A phenylalanine on a helical face of a bacterial nucleotidyltransferase marks this binding site, offering an aromatic surface amid charged and polar side chains. The binder is a helical miniprotein of 76 residues. Every structure here is computed, and every binding outcome is estimated from those structures rather than measured.

Target sequence: MNDKLELLTGDFERASLQLRKALQQPKDEFVRDSAIQRFEFTFELFWKVLKEFALKEGLDPRSPRSSIGTALELGVIRDEMLFLKMLESRNLASHTYLEENAEDIYAELPAFLEAMCTAVSAIKQIRERREKRSQRNG

Starting binder: MSEEEMRKIAEELIAEIKKAVEEGVPDEEFSRIVEEAREKMFKLYDENLSSFAQELVYEFLAAKPELMKKYKKKKQ

Computed backbone of the complex, before any changes:
């Protein structure tokens, strides 16, 4: 069957491109709200990618917060506070719509997007190195 | 699950929020309805992991803020 990490990584990459496209548009309330919604899904995929990678490393985080913690332990991310701020922003976006929070969340989205992409790229590089070692040893 | 079944579920989740807007339910109940619909939508995606399910997530997420704005106006 298909590798769940590979499927989720592909979906994350597609979602991240949609978020990036939204952030490149001239800002108005529609673009802002669309970017926040795209962030909501992109982050959901992101923490599940972290979880699936952790499972392959023998760890079993069961929440977004614990998945961020194991990603730090595994060296996939370096700035834990930024990712915890992402989680807080996702929770604000998903539980209520607050006009005041929307501007603050939107302002952070470029940094959030780049941090998530960097972490997933790190995971991909680790997996590529291991696959090359496995082929040479086989 | 078929794409027709997935779409029907997604439409029902949006309809639940629309009904809550029309009824003007209390704020706490509205928040619960929206949160539960979101969780069910992401569960639908997680159980199917397909581009079609991803499209349904985006459609749901696009509809949500407009419904929340309509809810706020109704409560004024």
């Amino acid at each position: 069957m298909n590798d769940k990490l590979e499927l989720l990584t592909g979906d994350f990459e597609r979602a991240s491109l949609q978020l990036r496209k939204a952030l490149q548009q001239p800002k108005d309330e529609f673009v802002r709200d669309s970017a926040i919604q795209r962030f909501e899904f992109t982050f959901e995929l992101f923490w599940k990618v972290l979880k699936e990678f952790a499972l392959k490393e023998g760890l079993d985080p069961r929440s977004p917060r614990s998945s961020i913690g194991t990603a730090l332990e595994l060296g996939v991310i370096r700035d834990e506070m930024l990712f915890l701020k992402m989680l807080e922003s996702r929770n604000l976006a998903s539980h209520t719509y607050l006009e005041e929070n929307a501007e603050d969340i939107y302002a952070e989205l470029p940094a959030f997007l780049e941090a998530m992409c960097t972490a997933v790229s790190a995971i991909k590089q680790i997996r590529e190195r291991r696959e090359k070692r496995s082929q040479r040893n086989g | 699950m078929s794409e027709e079944e997935m779409r029907k579920i997604a439409e029902e989740l949006i309809a639940e929020i629309k009904k809550a807007v029309e009824e003007g339910v209390p704020d706490e109940e509205f928040s619960r309805i929206v949160e539960e619909a979101r969780e069910k939508m992401f569960k639908l995606y997680d159980e199917n992991l397909s581009s079609f399910a991803q499209e349904l997530v985006y459609e749901f997420l696009a509809a949500k803020p407009e419904l929340m704005k309509k809810y706020k106006k109704k409560k004024q």

The phenylalanine is target F41. Binder F42 and Y45 meet it from the second helix, and Q54, V57 and Y58 from the third. Binder Y45 also hydrogen-bonds to target D11. Each variant is built on the baseline, the best design so far, and compared with it.

## Variant 1: Q54L/Y58F

The Q54L/Y58F variant gains a great deal of predicted affinity. Both original side chains rest on target F41. In a shifted pose, L54 keeps that contact and adds target D11 and R14, while F58 lies against target R14, A15 and Q18. Binder E55 gains a salt bridge to target R14. Removing polar groups probably makes the pair easier to bury, though neither substitution can be credited alone. This variant becomes the baseline.

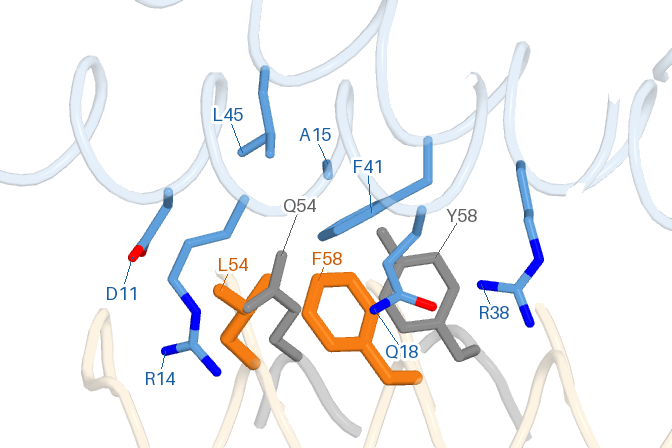
Q54L/Y58F near target D11, R14, A15, Q18 and F41, with old side chains gray, new ones orange and target residues blue. Dashes in these pictures mark polar contacts in a single prediction; only those that persist from model to model count as bonds in the text.

## Variant 2: Y45L

With Y45L, predicted affinity falls far below the baseline. The tyrosine hydrogen-bonds to target D11 and packs against D11, F41 and L45. Leucine has neither the ring nor the hydroxyl, and the binder can no longer be placed reliably, so the new contacts are unknown.

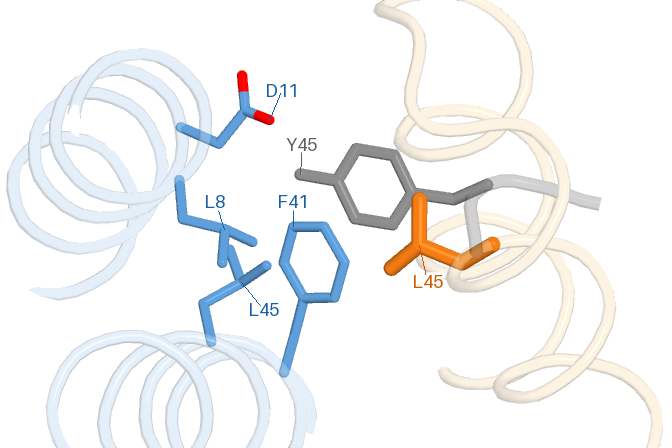
Y45L with target L8, D11, F41 and L45.

## Variant 3: F58N/L61I

The predicted effect of F58N/L61I on binding is negative. N58 gives up the ring's contacts with target R14, A15 and Q18, and the bridge from binder E55 to target R14 disappears. I61 touches target Q37 and F41 as well as the R38 that leucine reaches, so the small, polar asparagine is the likelier cause.

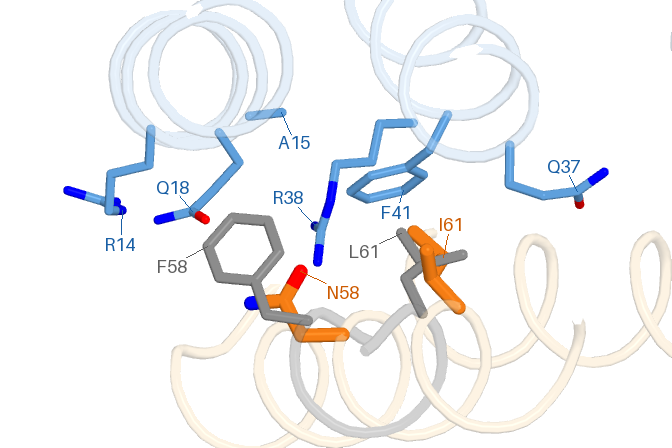
F58N/L61I with target R14, A15, Q18, Q37, R38 and F41.

## Variant 4: L54M/K69A

If L54M/K69A is applied, binding is expected to go down. M54 keeps the leucine's partners and adds target A15, while A69 still touches target F30. These contacts do not explain the loss, although methionine's flexibility may make it costlier to hold in place.

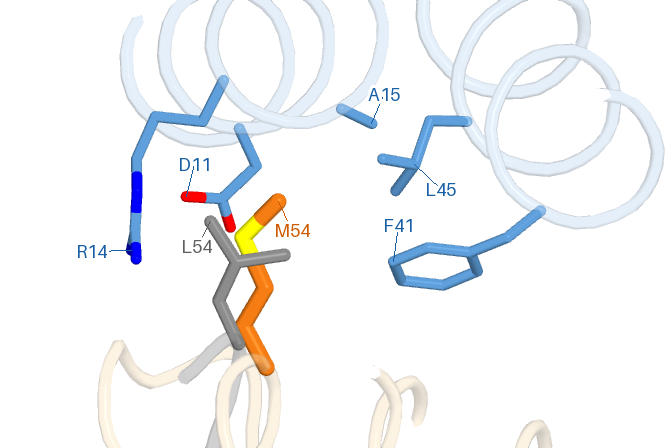
L54M with target D11, R14, A15, F41 and L45.

## Variant 5: F58S/K69F

The F58S/K69F variant loses much of its predicted affinity. S58 touches target F41 in place of R14, A15 and Q18, and F69 fails to keep the lysine's contact with target F30. The pose shifts, separating binder L54 and E55 from target R14, and binder Y45 from target F41. The ring at 58 may help hold its neighbors in register.

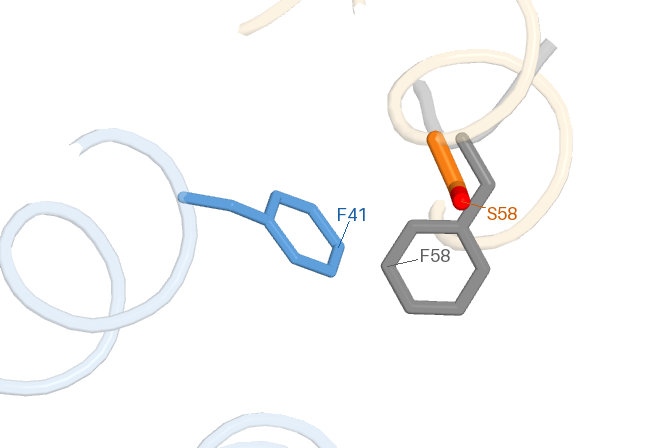
F58S beside target F41, with the old binder laid onto the new pose.

## Variant 6: E55K/K72E

For E55K/K72E, computed affinity is sharply decreased relative to the baseline. Binder E55 pairs with target R14, and binder K72 with target E29. Reversing the charges removes both salt bridges: K55 finds no stable partner and E72 only grazes target Y97. Each now carries the same charge as its former partner, which plausibly keeps them apart.

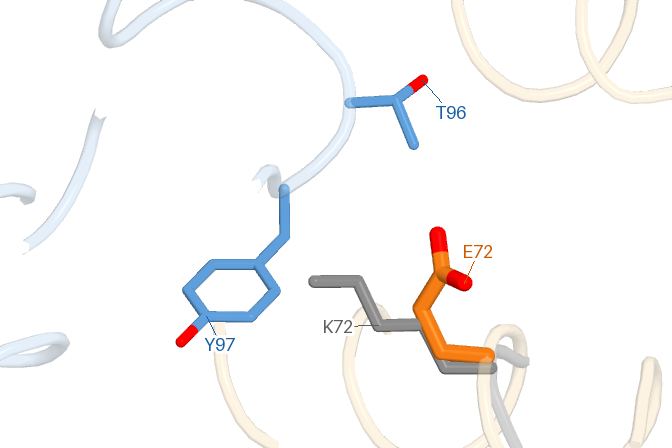
K72E with target T96 and Y97, the old binder laid onto the new pose.

## Variant 7: K64S

The predicted effect of K64S is positive. The lysine packs against target Q37, which the serine only brushes, but binder P65 and E66 now reach target F30. The shorter side chain may let this stretch of helix settle more comfortably against the target. K64S joins the baseline.

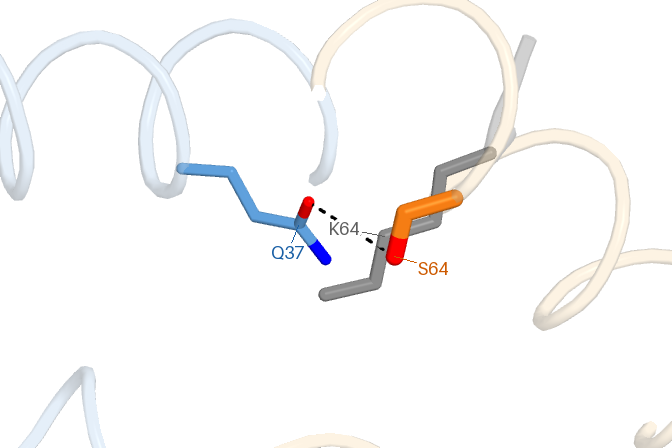
K64S beside target Q37.

## Variant 8: Y45M

If Y45M is applied, binding is predicted to drop steeply. As with leucine, no trustworthy pose emerges. A longer, more flexible hydrophobic chain apparently cannot replace a ring that lies against target F41 and L45 while presenting a hydroxyl to target D11.

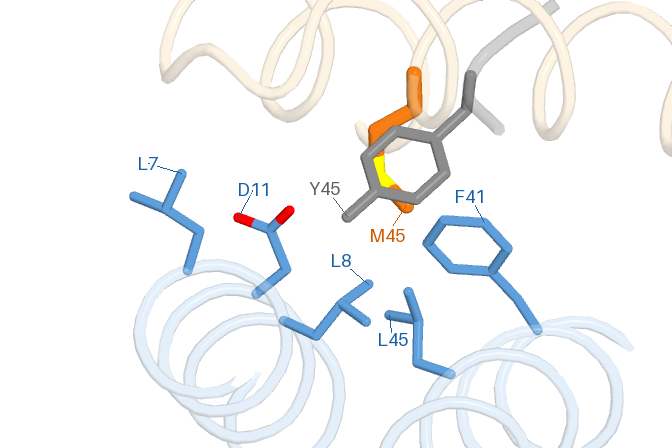
Y45M with target L7, L8, D11, F41 and L45.

## Variant 9: R38K/M68I

The R38K/M68I variant gains predicted affinity. K38 keeps the arginine's salt bridge to target E40 but loses its hydrogen bonds to target T96 and the S94 backbone. I68 packs against target Y97, whereas methionine only skims target D33, Q37 and T96. The new hydrophobic contact may outweigh the lost bonds, but the two effects are not separated. Both substitutions enter the baseline.

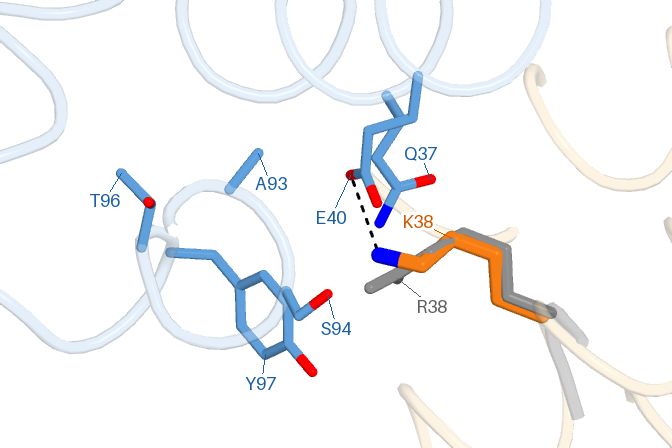
R38K with target Q37, E40, S94 and T96.

## Variant 10: L61Q/P65A

With L61Q/P65A, predicted affinity roughly matches the baseline, which is retained. Q61 stays against target Q37 and R38 but leaves F41, and A65 keeps target F30 but leaves S34. The lost contacts seem to matter little, and glutamine may suit the polar neighbors of position 61.

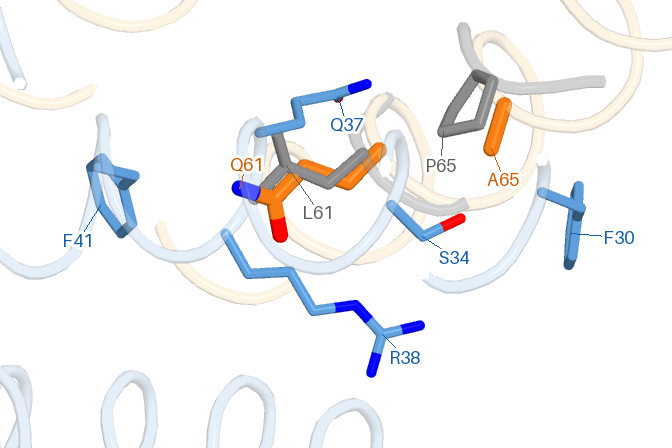
L61Q/P65A with target F30, S34, Q37, R38 and F41.

## Variant 11: E39K/A62Y

The predicted effect of E39K/A62Y is neutral, and the baseline stands. Neither residue at 39 engages the target consistently. A62 makes glancing contact with target R38, and the larger tyrosine finds no lasting partner. Both positions appear to lie outside the working interface.

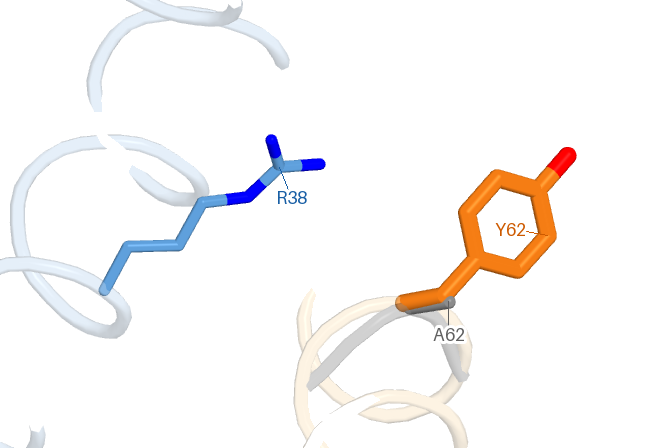
A62Y with target R38.

## Variant 12: F58W/K69Y

If F58W/K69Y is applied, binding is expected to fall greatly. W58 touches target A15, Q18 and F41 but loses the phenylalanine's contact with R14. Y69 lies against target E29 instead of F30. The larger indole may fit poorly beside the arginine, though either substitution could contribute.

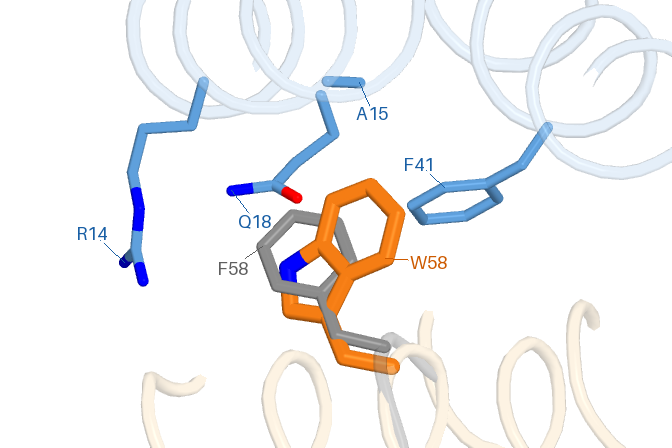
F58W with target R14, A15, Q18 and F41.

## Variant 13: Y45R/F58W

The Y45R/F58W variant suffers a large loss of predicted affinity. R45 forms a salt bridge with target D11 and touches F41, but lacks the tyrosine's packing on target L45. W58 again misses target R14. The new ion pair does not make up for the changes, and a second steep loss with tryptophan suggests that aromatic character alone is not enough at 58.

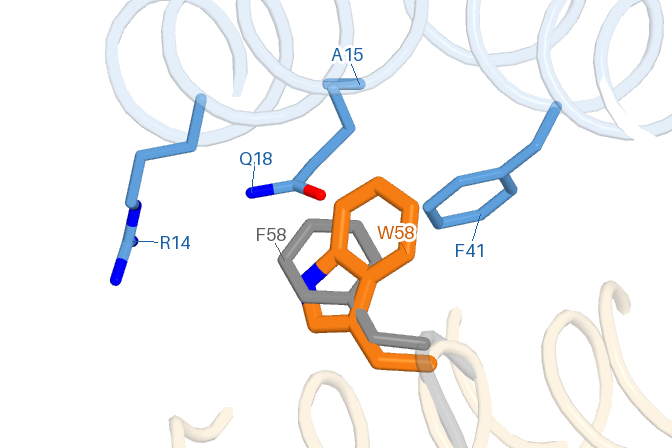
F58W with target R14, A15, Q18 and F41.

## Variant 14: L54K

For L54K, computed affinity is far lower than in the baseline. Leucine packs against target D11, R14 and F41. Lysine forms a salt bridge with D11, but leaves F41 and brings a positive charge close to R14. Repulsion and lost nonpolar packing probably cost more than the bridge returns. A residue beside charged groups may be using their carbon atoms as a hydrophobic surface.

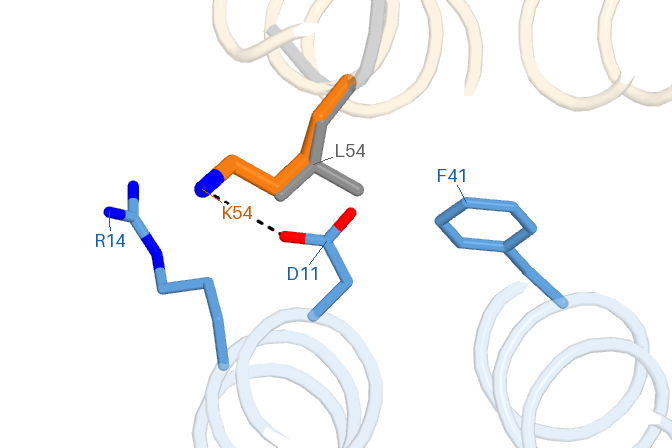
L54K with target D11, R14 and F41.

## Variant 15: E35K/L61R

The predicted effect of E35K/L61R is strongly negative. K35 removes a like-charge pairing with target E40 and moves from target S94 to H95. R61 forms a salt bridge with target E40 and a hydrogen bond to the Q37 backbone, but leaves R38 and F41. Binder Y45 also loses target F41. Since glutamine at 61 leaves F41 at little cost, this wider disturbance is the more plausible explanation.

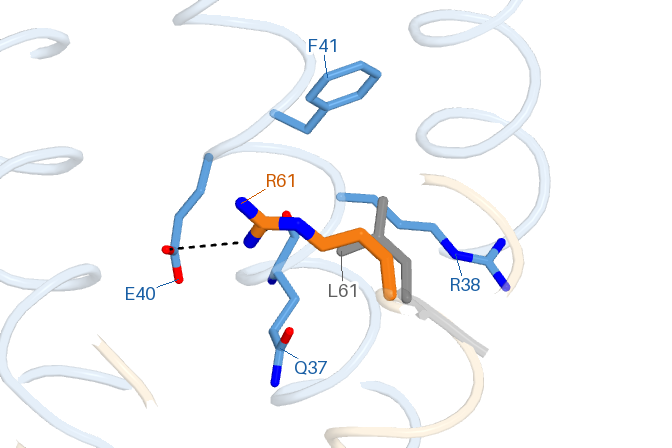
L61R with target Q37, R38, E40 and F41.

## Variant 16: Y45F/L49E

If Y45F/L49E is applied, binding is predicted to go down. F45 preserves the packing against target D11, F41 and L45 but cannot hydrogen-bond to D11. L49 lies against target K4 and L7, whereas glutamate scarcely reaches K4. Either loss could be responsible. The decline is milder than with leucine or methionine at 45, which suggests that the ring itself matters.

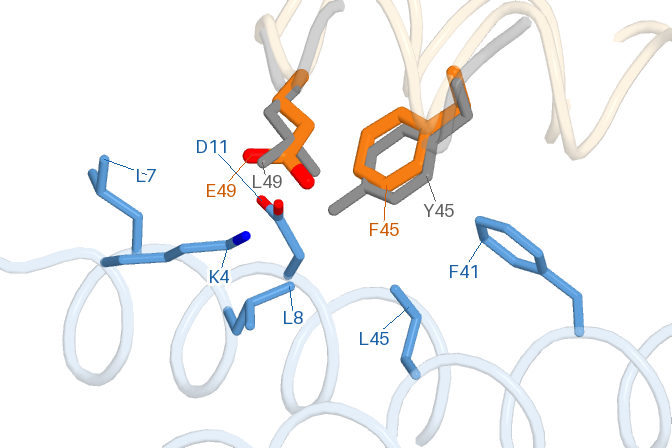
Y45F/L49E with target K4, L7, D11, F41 and L45.

## Variant 17: E55D

The E55D variant keeps about the same predicted affinity and is not carried forward. Aspartate is shorter than glutamate but still forms the salt bridge to target R14. Charge seems to matter more than length here.

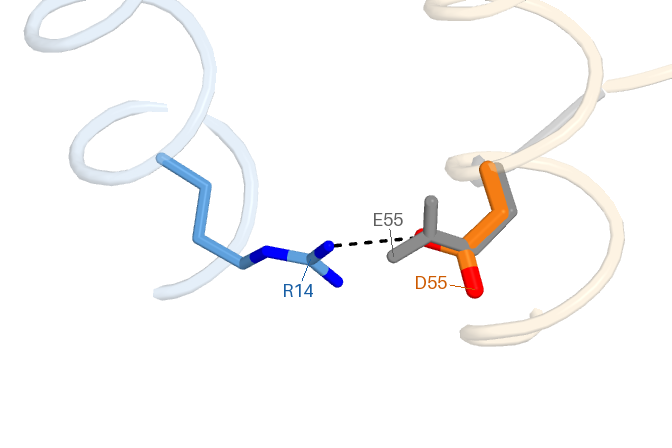
E55D with target R14.

## Variant 18: K69F/K72A

With K69F/K72A, predicted affinity is decreased relative to the baseline. F69 again fails to take over the lysine's contact with target F30. A72 gives up salt bridges to target E29 and D33. Those attractions may be worth more than the relief from the like charge of nearby target R32, although the loss could arise at either position.

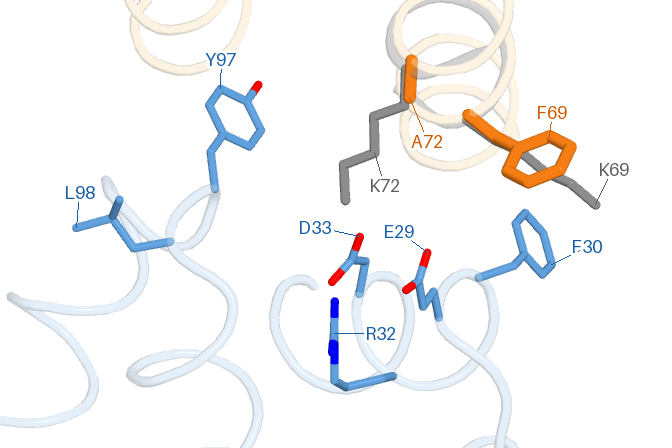
K69F/K72A with target E29, F30, R32 and D33.

## Variant 19: L54K/F58V

The predicted effect of L54K/F58V is severely negative. In the baseline, these two binder residues cover the target surface from D11 to Q18 and both touch F41. The variant has no dependable pose from which to read contacts. L54K is very costly alone, so the valine's share is unknown.

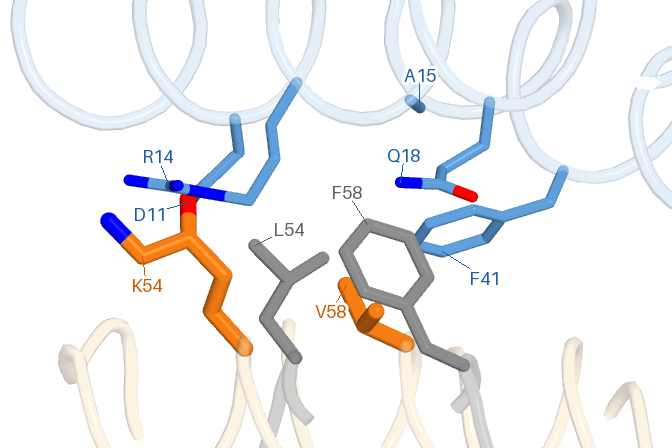
L54K/F58V with target D11, R14, A15, Q18 and F41.

## What the predictions favor

The best design carries R38K/Q54L/Y58F/K64S/M68I. Its modelled interface is confident, and it is predicted to bind far better than the starting binder.

Final binder: MSEEEMRKIAEELIAEIKKAVEEGVPDEEFSRIVEEAKEKMFKLYDENLSSFALELVFEFLAASPELIKKYKKKKQ

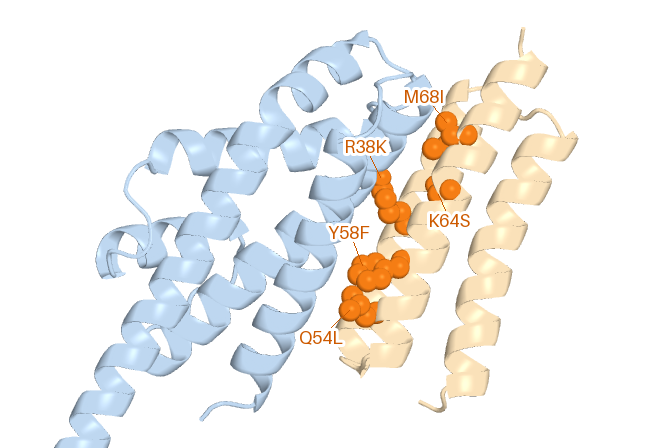
The final complex, with the target pale blue, the binder pale orange and side chains that differ from the start shown as orange spheres.

The predictions favor a hydrophobic cluster around target F41, carried by tyrosine at binder position 45, leucine at 54 and phenylalanine at 58. The tyrosine supplies both a ring and a hydrogen bond to target D11, while the other two pack against target R14. Binder F42 and V57 complete the cluster and L49 covers target K4 and L7, though none of these three is tested alone.

Around this core, the models prefer an acid at binder 55 for target R14 and a lysine at 72 for target E29 and D33. They favor a small serine at 64, which hydrogen-bonds to target Q37 in the final model. Lysine at 38 and isoleucine at 68 are favored as a pair, facing target E40 and Y97. Binder positions 39, 62 and 65 appear tolerant, and 61 accepts glutamine.

The changes to avoid are aliphatic residues at 45, lysine at 54 and reversal of the paired charges at 55 and 72. Variants with smaller residues or tryptophan at 58, or with an aromatic at 69, also fare worse, though always alongside another substitution. Above all, the predictions discourage trading packing around target F41 for a new salt bridge.